# Substitutions in a minibinder against Cas2

The target was the CRISPR-associated endoribonuclease Cas2 from Aquificota.

Target sequence: MAMKNWVIVYDISDNKNRLKVARILKTAGFHIQRSTFYITDMGKNQVEKLVDRLRPYLNEKTDRFFVYPVEDMEVAEGYFIKPWDIFVI

Starting binder: SDEEDELALKISFELARIIIRNPAYFQIGKPDDIIIAARIVFREIDRLVKEGGSIREEAIEQLEDLRKETDDPEIKELIRKFMDKLRNQ

Predicted structure:
Amino acid sequence: MAMKNWVIVYDISDNKNRLKVARILKTAGFHIQRSTFYITDMGKNQVEKLVDRLRPYLNEKTDRFFVYPVEDMEVAEGYFIKPWDIFVI
Amino acid sequence: SDEEDELALKISFELARIIIRNPAYFQIGKPDDIIIAARIVFREIDRLVKEGGSIREEAIEQLEDLRKETDDPEIKELIRKFMDKLRNQ
Repeated sequence: MAMKNWVIVYDISDNKNRLKVARILKTAGFHIQRSTFYITDMGKNQVEKLVDRLRPYLNEKTDRFFVYPVEDMEVAEGYFIKPWDIFVI
Repeated sequence: SDEEDELALKISFELARIIIRNPAYFQIGKPDDIIIAARIVFREIDRLVKEGGSIREEAIEQLEDLRKETDDPEIKELIRKFMDKLRNQ
């Protein structure tokens, strides 16, 4: 199975749901911008299982949630290799 | 710091390029809407410019570069409107 990197961009209206989604995503990747996670070295099936865990906290009518495959993110790679907590709010 | 602001801006533009160049692998909500995803990233750029004063001109220059990198007239118009917003603040 081909491993890829992924970017997740989201806009979640409910505060409790937004916090829960972020907590789950932190188990798989790095919080690189306010509404953005970067995930390294994960296959398509693993990403789909991750999204399935998030579904209870996503409201299709009010929320936006986007998953993009990426080759690499040179600047983001520098972020999670270095302690860049100050860029995450 | 200026260095942190510039790095955060570089991340935001790398994210914008990912969104503009790649179809979403997965999304929740309405069908793939590149304009909505781009607006989430542009909202972060707007925040950085308001907080980081000195990066406004760099952000506008990079937005012009981004506008030239796409053939999609809706994305070009979104970028042009955002550039005007940054100039008028």

All structures were computed, and each verdict on binding came from scoring a predicted interface, not from measurement.

## Trial 1: A8M and I18W

With A8M and I18W in its first helix, the binder scored far below the starting design, which remained the incumbent. M8 kept the backbone hydrogen bond to target Q33 and reached target Y79. I18 had rested against target Y68, V70 and M73; tryptophan traded M73 for P69, hydrogen-bonding to its backbone. Binder L15 also lost target Q33, so the added bulk may have unseated the helix.

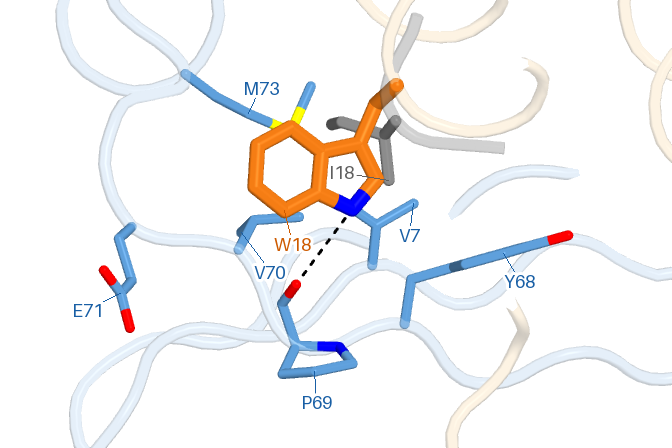
I18W near target Y68, P69, V70 and M73, with the old side chain gray, the new one orange and target residues blue. Here and below, any dashes link polar atoms that lie close in one sampled model; the text follows the consensus of the predictions, so the two can differ.

## Trial 2: I18A and E44K

The pair I18A and E44K scored far below the incumbent. Alanine only grazed the hydrophobic patch that I18 had covered, and binder E14 and L15 lost contacts with target E74 and Q33, respectively. In the second helix, K44 formed new hydrogen bonds to target T36 and the R34 backbone. These probably could not replace the lost packing.

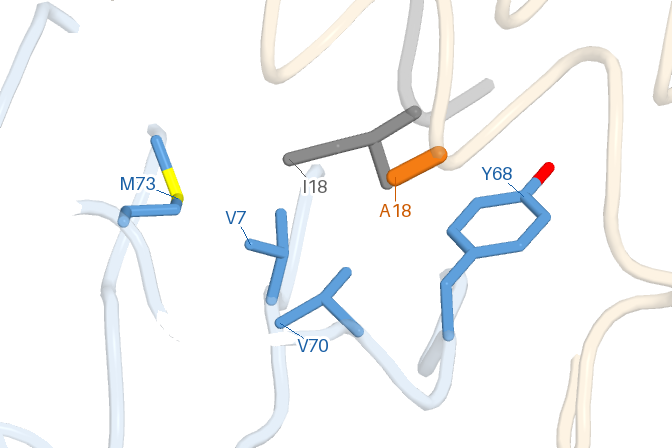
I18A beside target V7, Y68, V70 and M73.

## Trial 3: E14Y and A24I

Introducing E14Y and A24I put the design below the incumbent. Binder E14 had hydrogen-bonded to the backbone of target E74 and V75; tyrosine gave up those bonds to lie against target Y38, V75, A76 and F80. Loop residue I24 added target F66 to its Y68 contact. Binder K10 and I11 both lost target V75, suggesting that the new contacts disturbed existing ones.

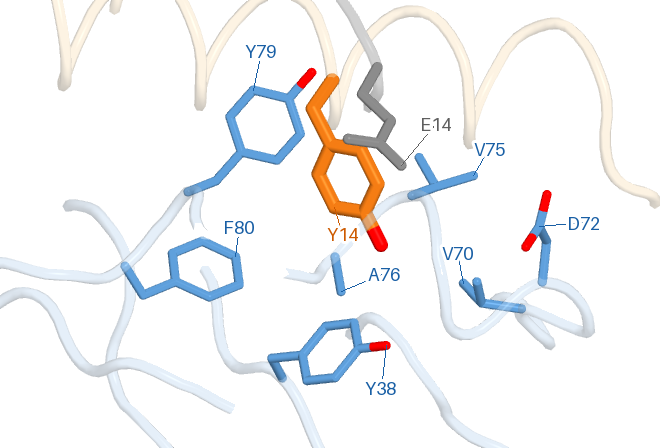
E14Y among target Y38, V75, A76 and F80.

## Trial 4: N22F and I40V

The variant carrying N22F and I40V fell far below the incumbent. F22, like the asparagine before it, only brushed target Y68, while V40 retained the contacts of I40 with target V9 and D11. The contacts did not explain so large a drop.

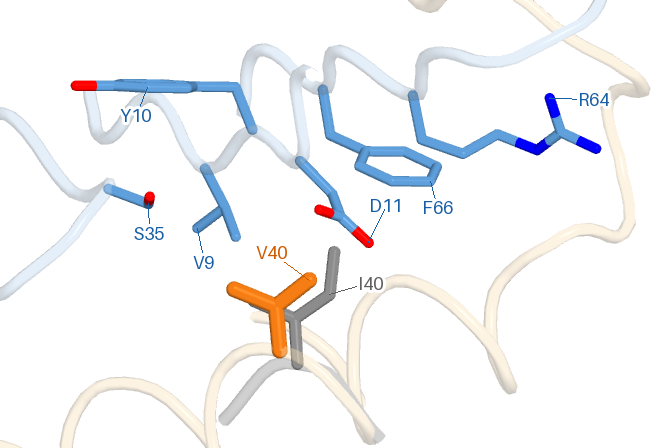
I40V facing target V9, Y10, D11 and F66.

## Trial 5: E4T and I40H

Together, E4T and I40H scored below the incumbent. Binder position 4 had no stable contact with either side chain. H40 stayed on target V9 but exchanged D11 for a hydrogen bond to the target R34 backbone. Despite contacts gained elsewhere, a polar ring may have suited this site less well than isoleucine.

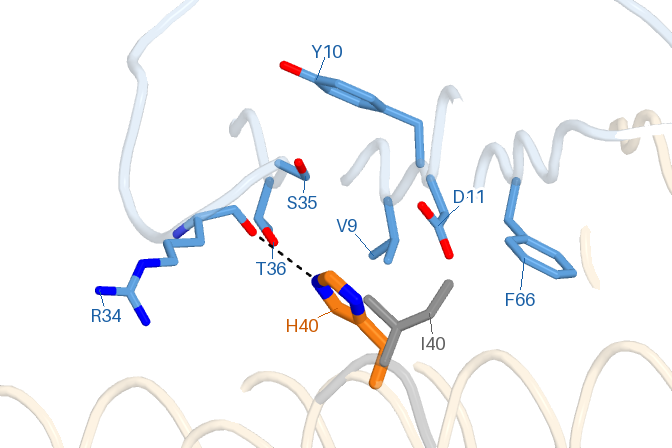
I40H near target V9, D11 and R34.

## Trial 6: L7F and A37W

Substitutions L7F and A37W left the design below the incumbent. F7 extended from target Y79 to V75 and G78, and W37 from target F66 to V9, Y10 and R64. Meanwhile, target D11 lost both its contact with binder I40 and its salt bridge with binder R43. Tryptophan may have wedged the second helix away from that aspartate.

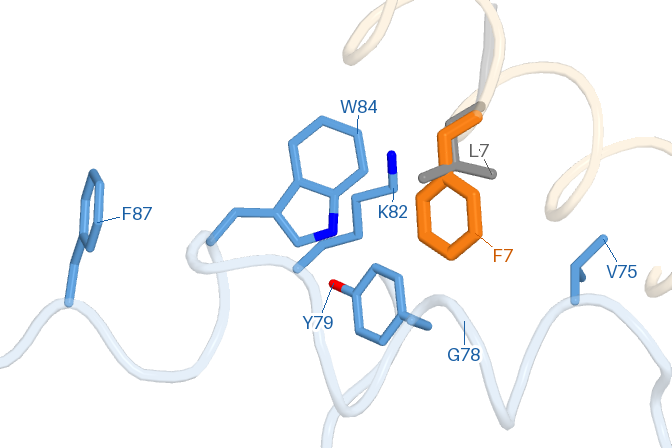
L7F alongside target V75, G78 and Y79.

## Trial 7: E4R and L15R

With E4R and L15R, the design scored far below the incumbent. The binder could not be placed reliably on the target, leaving its new contacts unknown. E4 had made no lasting contact, whereas L15 had nestled among target V7, Q33, T36 and M73. Putting a charge into that largely nonpolar site was a plausible cause, though it was not tested alone.

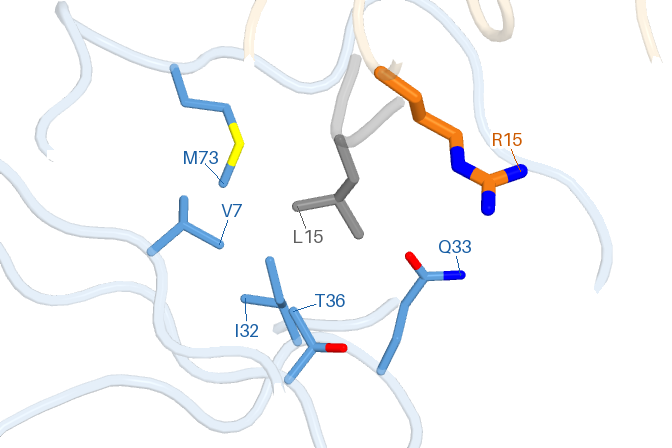
L15R shown with target V7, Q33, T36 and M73.

## Trial 8: L7R and F26I

The combination of L7R and F26I scored above the incumbent, and both substitutions were carried forward. R7 lost the leucine's contact with target Y79 and found no steady partner in this model. On the binder's strand, I26 kept the backbone pairing with target V67 and the contacts with V51 and V67, exchanging R55 and F65 for E48. Binder Y25 gained target V47, and binder I28 gained target R55. A smaller, β-branched residue, well suited to strands, may have let its neighbours settle closer.

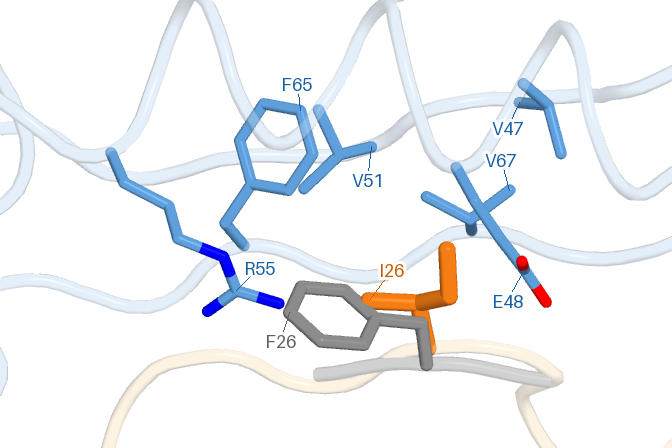
F26I among target E48, V51, R55, F65 and V67.

## Trial 9: K30Y and A37Y

Two tyrosine substitutions, K30Y and A37Y, scored below the new incumbent. Loop residue Y30 leaned on target R64, which lysine had only skimmed, and Y37 stayed on target F66. Binder I40 lost target D11, as it had alongside A37W, again suggesting that bulk at position 37 shifted the helix.

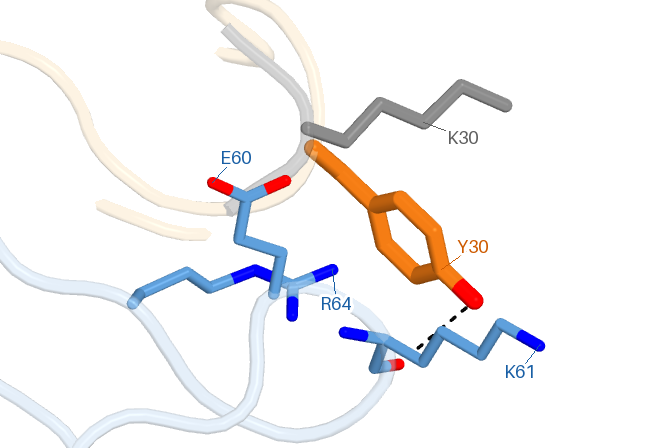
K30Y near target E60, K61 and R64.

## Trial 10: E14D and E44D

Shortening two glutamates through E14D and E44D left the design about level with the incumbent, which was retained. In that design, binder E14 lay against the similarly charged target E74; D14 remained near this charge but rested on target V75. D44 formed a hydrogen bond to the target S35 backbone, where E44 had made only glancing contacts nearby. The shorter acids appeared tolerable, at least together.

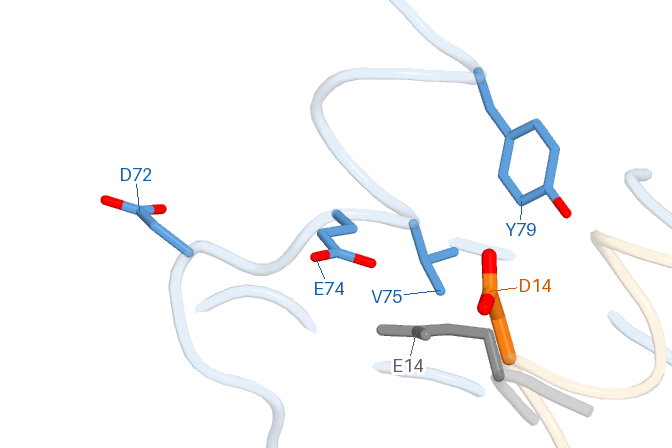
E14D beside target D72, E74 and V75.

## Trial 11: Y25E and I26K

The strand substitutions Y25E and I26K scored below the incumbent. E25 gained a salt bridge with target K44 but lost the tyrosine's contacts with target V47 and E48, including the hydrogen bond. K26 hardly reached target V67 and no longer paired with its backbone, while binder I28 lost its packing against target F65. The salt bridge apparently could not compensate for a loosened strand.

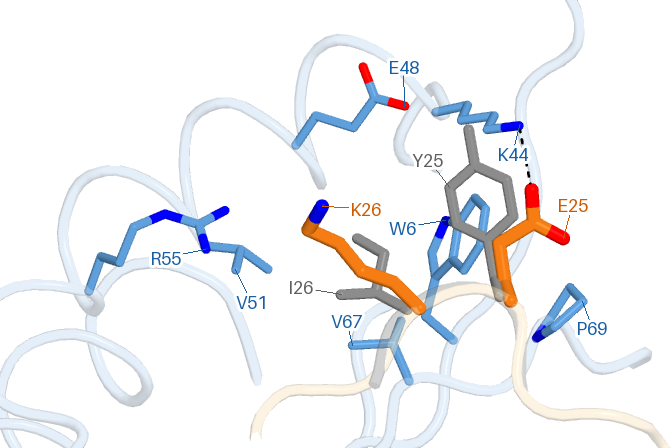
Y25E and I26K opposite target W6, K44, E48, V51 and V67.

## Trial 12: E14I and I40G

A design with E14I and I40G came in below the incumbent. I14 removed the acid next to target E74 and touched target Y79 instead. Glycine left nothing to cover target V9, D11 and F66, where I40 had sat. That gap, along with glycine's tendency to destabilize helices, may have outweighed any relief of charge repulsion.

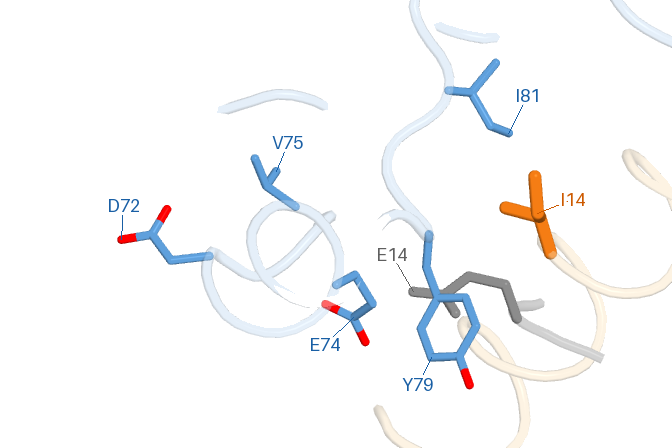
E14I near target E74, V75 and Y79.

## Trial 13: A8Q and N22T

With A8Q and N22T, the design scored above the incumbent and replaced it. Q8 preserved the backbone hydrogen bond to target Q33 and added one through its side chain. T22 settled against target Y68 and P69, whereas asparagine had only brushed Y68. Both substitutions added contacts without displacing others, so either or both could have helped.

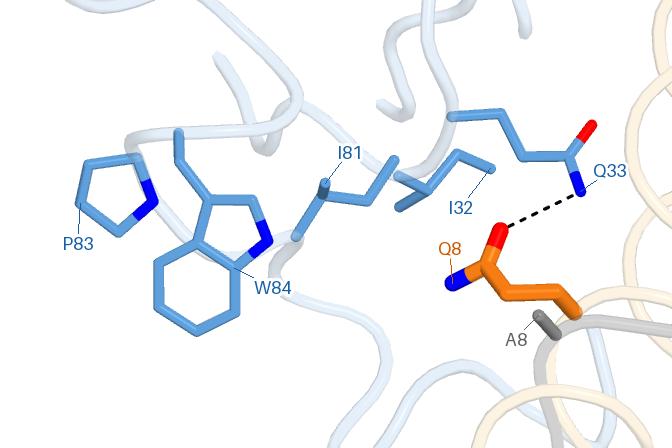
A8Q beside target I32, Q33 and W84.

## Trial 14: Q8R and A24G

Making Q8R and A24G took the design below the new incumbent. R8 lost the glutamine's hydrogen bonds to target Q33, and binder I11 also came away from that residue. Without alanine's methyl group, G24 scarcely met target Y68. Either loss could have accounted for the decline.

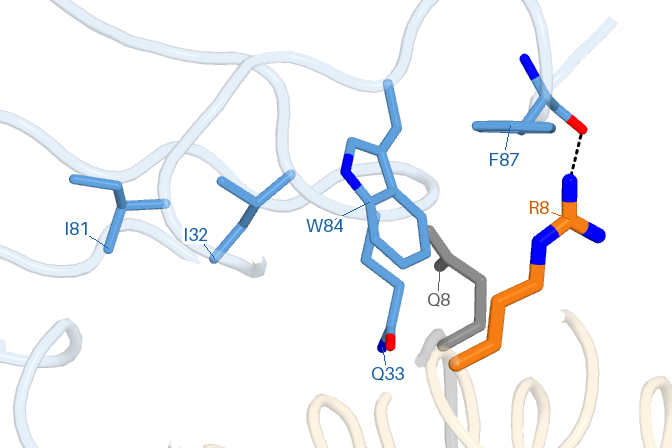
Q8R near target I32, Q33 and W84.

## Trial 15: K10P and P23V

The substitutions K10P and P23V scored far below the incumbent. No dependable arrangement of the complex emerged. Previously, K10 had lain against target V75, and P23 had lightly touched target Y68 and P69. Inserting proline into a helix while removing one from a loop may have disrupted the binder's own shape.

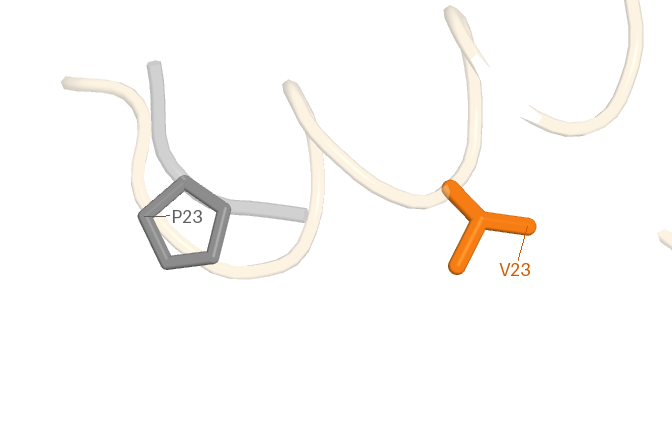
P23V in the variant laid onto the earlier design's pose, with no target residue close enough to be drawn.

## Trial 16: I19W and E44D

Pairing I19W with E44D dropped the design far below the incumbent. W19 lost the isoleucine's hold on target Y68, while D44 remained at the fringe of target Q33 and R34. Binder I18 lost target M73, and binder A37 lost target F66. Because E44D had been tolerated in trial 10, an oversized tryptophan seemed the likelier cause, although the backgrounds differed.

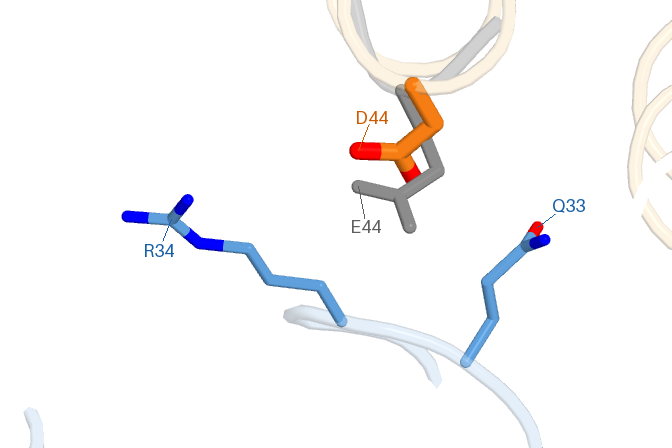
E44D next to target Q33 and R34.

## Trial 17: A37R and R43Y

In the second helix, A37R and R43Y scored far below the incumbent. R37 reached target Y68 as well as F66, and Y43 replaced the salt bridge to target D11 with a hydrogen bond and packing to target R34. Binder I36 lost target F66, and binder I40 again lost D11. Crowding and the missing charge pair may both have contributed.

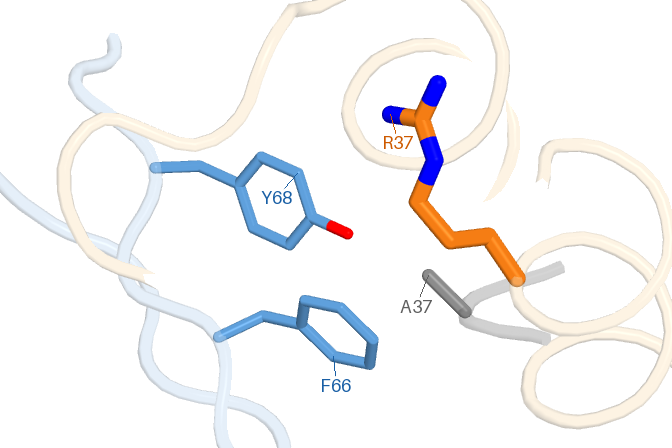
A37R beside target F66 and Y68.

## Trial 18: I19M and I36R

The variant with I19M and I36R finished below the incumbent. M19 kept target Y68 and extended to V9. R36, however, made no stable contact where isoleucine had covered target R64 and F66. An arginine was probably a poor match for a site bordered by another arginine.

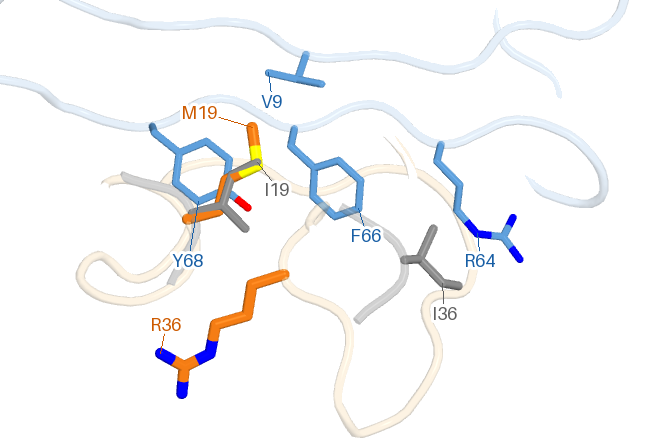
I19M and I36R with target V9, R64, F66 and Y68.

## Trial 19: T22M and Y25L

Combined, T22M and Y25L scored below the incumbent. M22 held target Y68 but lost P69. L25 kept the backbone pairing with target V67 and picked up P69, yet lost target V47 and the hydrogen bond to E48, as E25 had. This suggested that both the ring and the hydroxyl of tyrosine were useful.

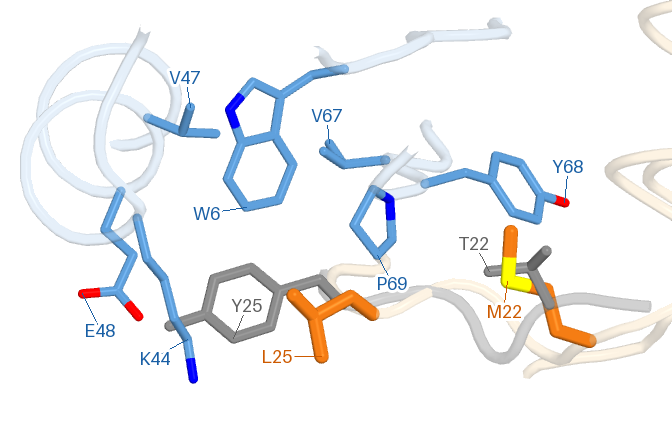
Y25L and T22M near target W6, V47, E48, Y68 and P69.

## The resulting design

The best design came from trial 13. It carried L7R, A8Q, N22T and F26I, scored above the start, and had a confidently predicted interface. In its final model, binder R7 did rest against target Y79, and binder S12 hydrogen-bonded to target Q33.

Final binder: SDEEDERQLKISFELARIIIRTPAYIQIGKPDDIIIAARIVFREIDRLVKEGGSIREEAIEQLEDLRKETDDPEIKELIRKFMDKLRNQ

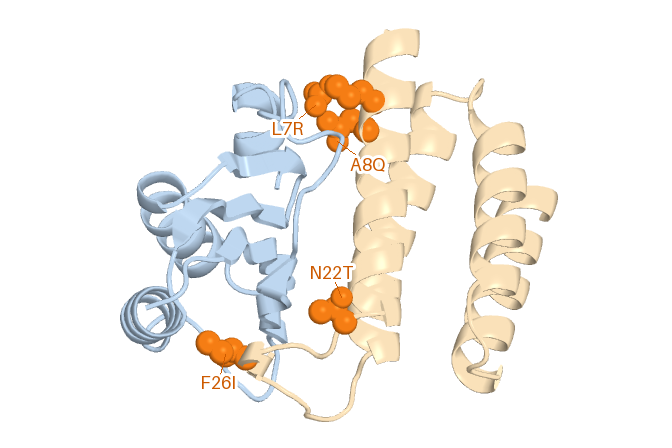
The whole final complex, with the target pale blue, the binder pale orange and side chains that differ from the start as orange spheres.

## What the predictions favored

Substitutions always came in pairs, so preferences at single positions remained inferences. The predictions favored a binder strand paired with the backbone of target F65 and V67. It carried tyrosine at 25 to reach target V47 and E48, and branched hydrophobic residues at 26 and 28. In the preceding loop, compact T22 and A24 covered target Y68.

In the binder's first helix, the favored pattern was aliphatic I11, L15, I18 and I19 against the surface around target V7, Y68, M73 and V75. Glutamine at 8 hydrogen-bonded to target Q33, and either acid appeared acceptable at 14. In the second helix, the predictions favored isoleucines at 36 and 40, a small alanine at 37 against target F66, and arginine at 43 paired with target D11.

They disfavored designs with tryptophan at binder positions 18 or 19, bulk at 37, smaller side chains at 18 or 40, charges at 15, 26 or 36, or proline within the first helix. Added contacts often failed to help when existing ones were displaced, and both improvements in predicted binding preserved the strand pairing and the salt bridge to target D11.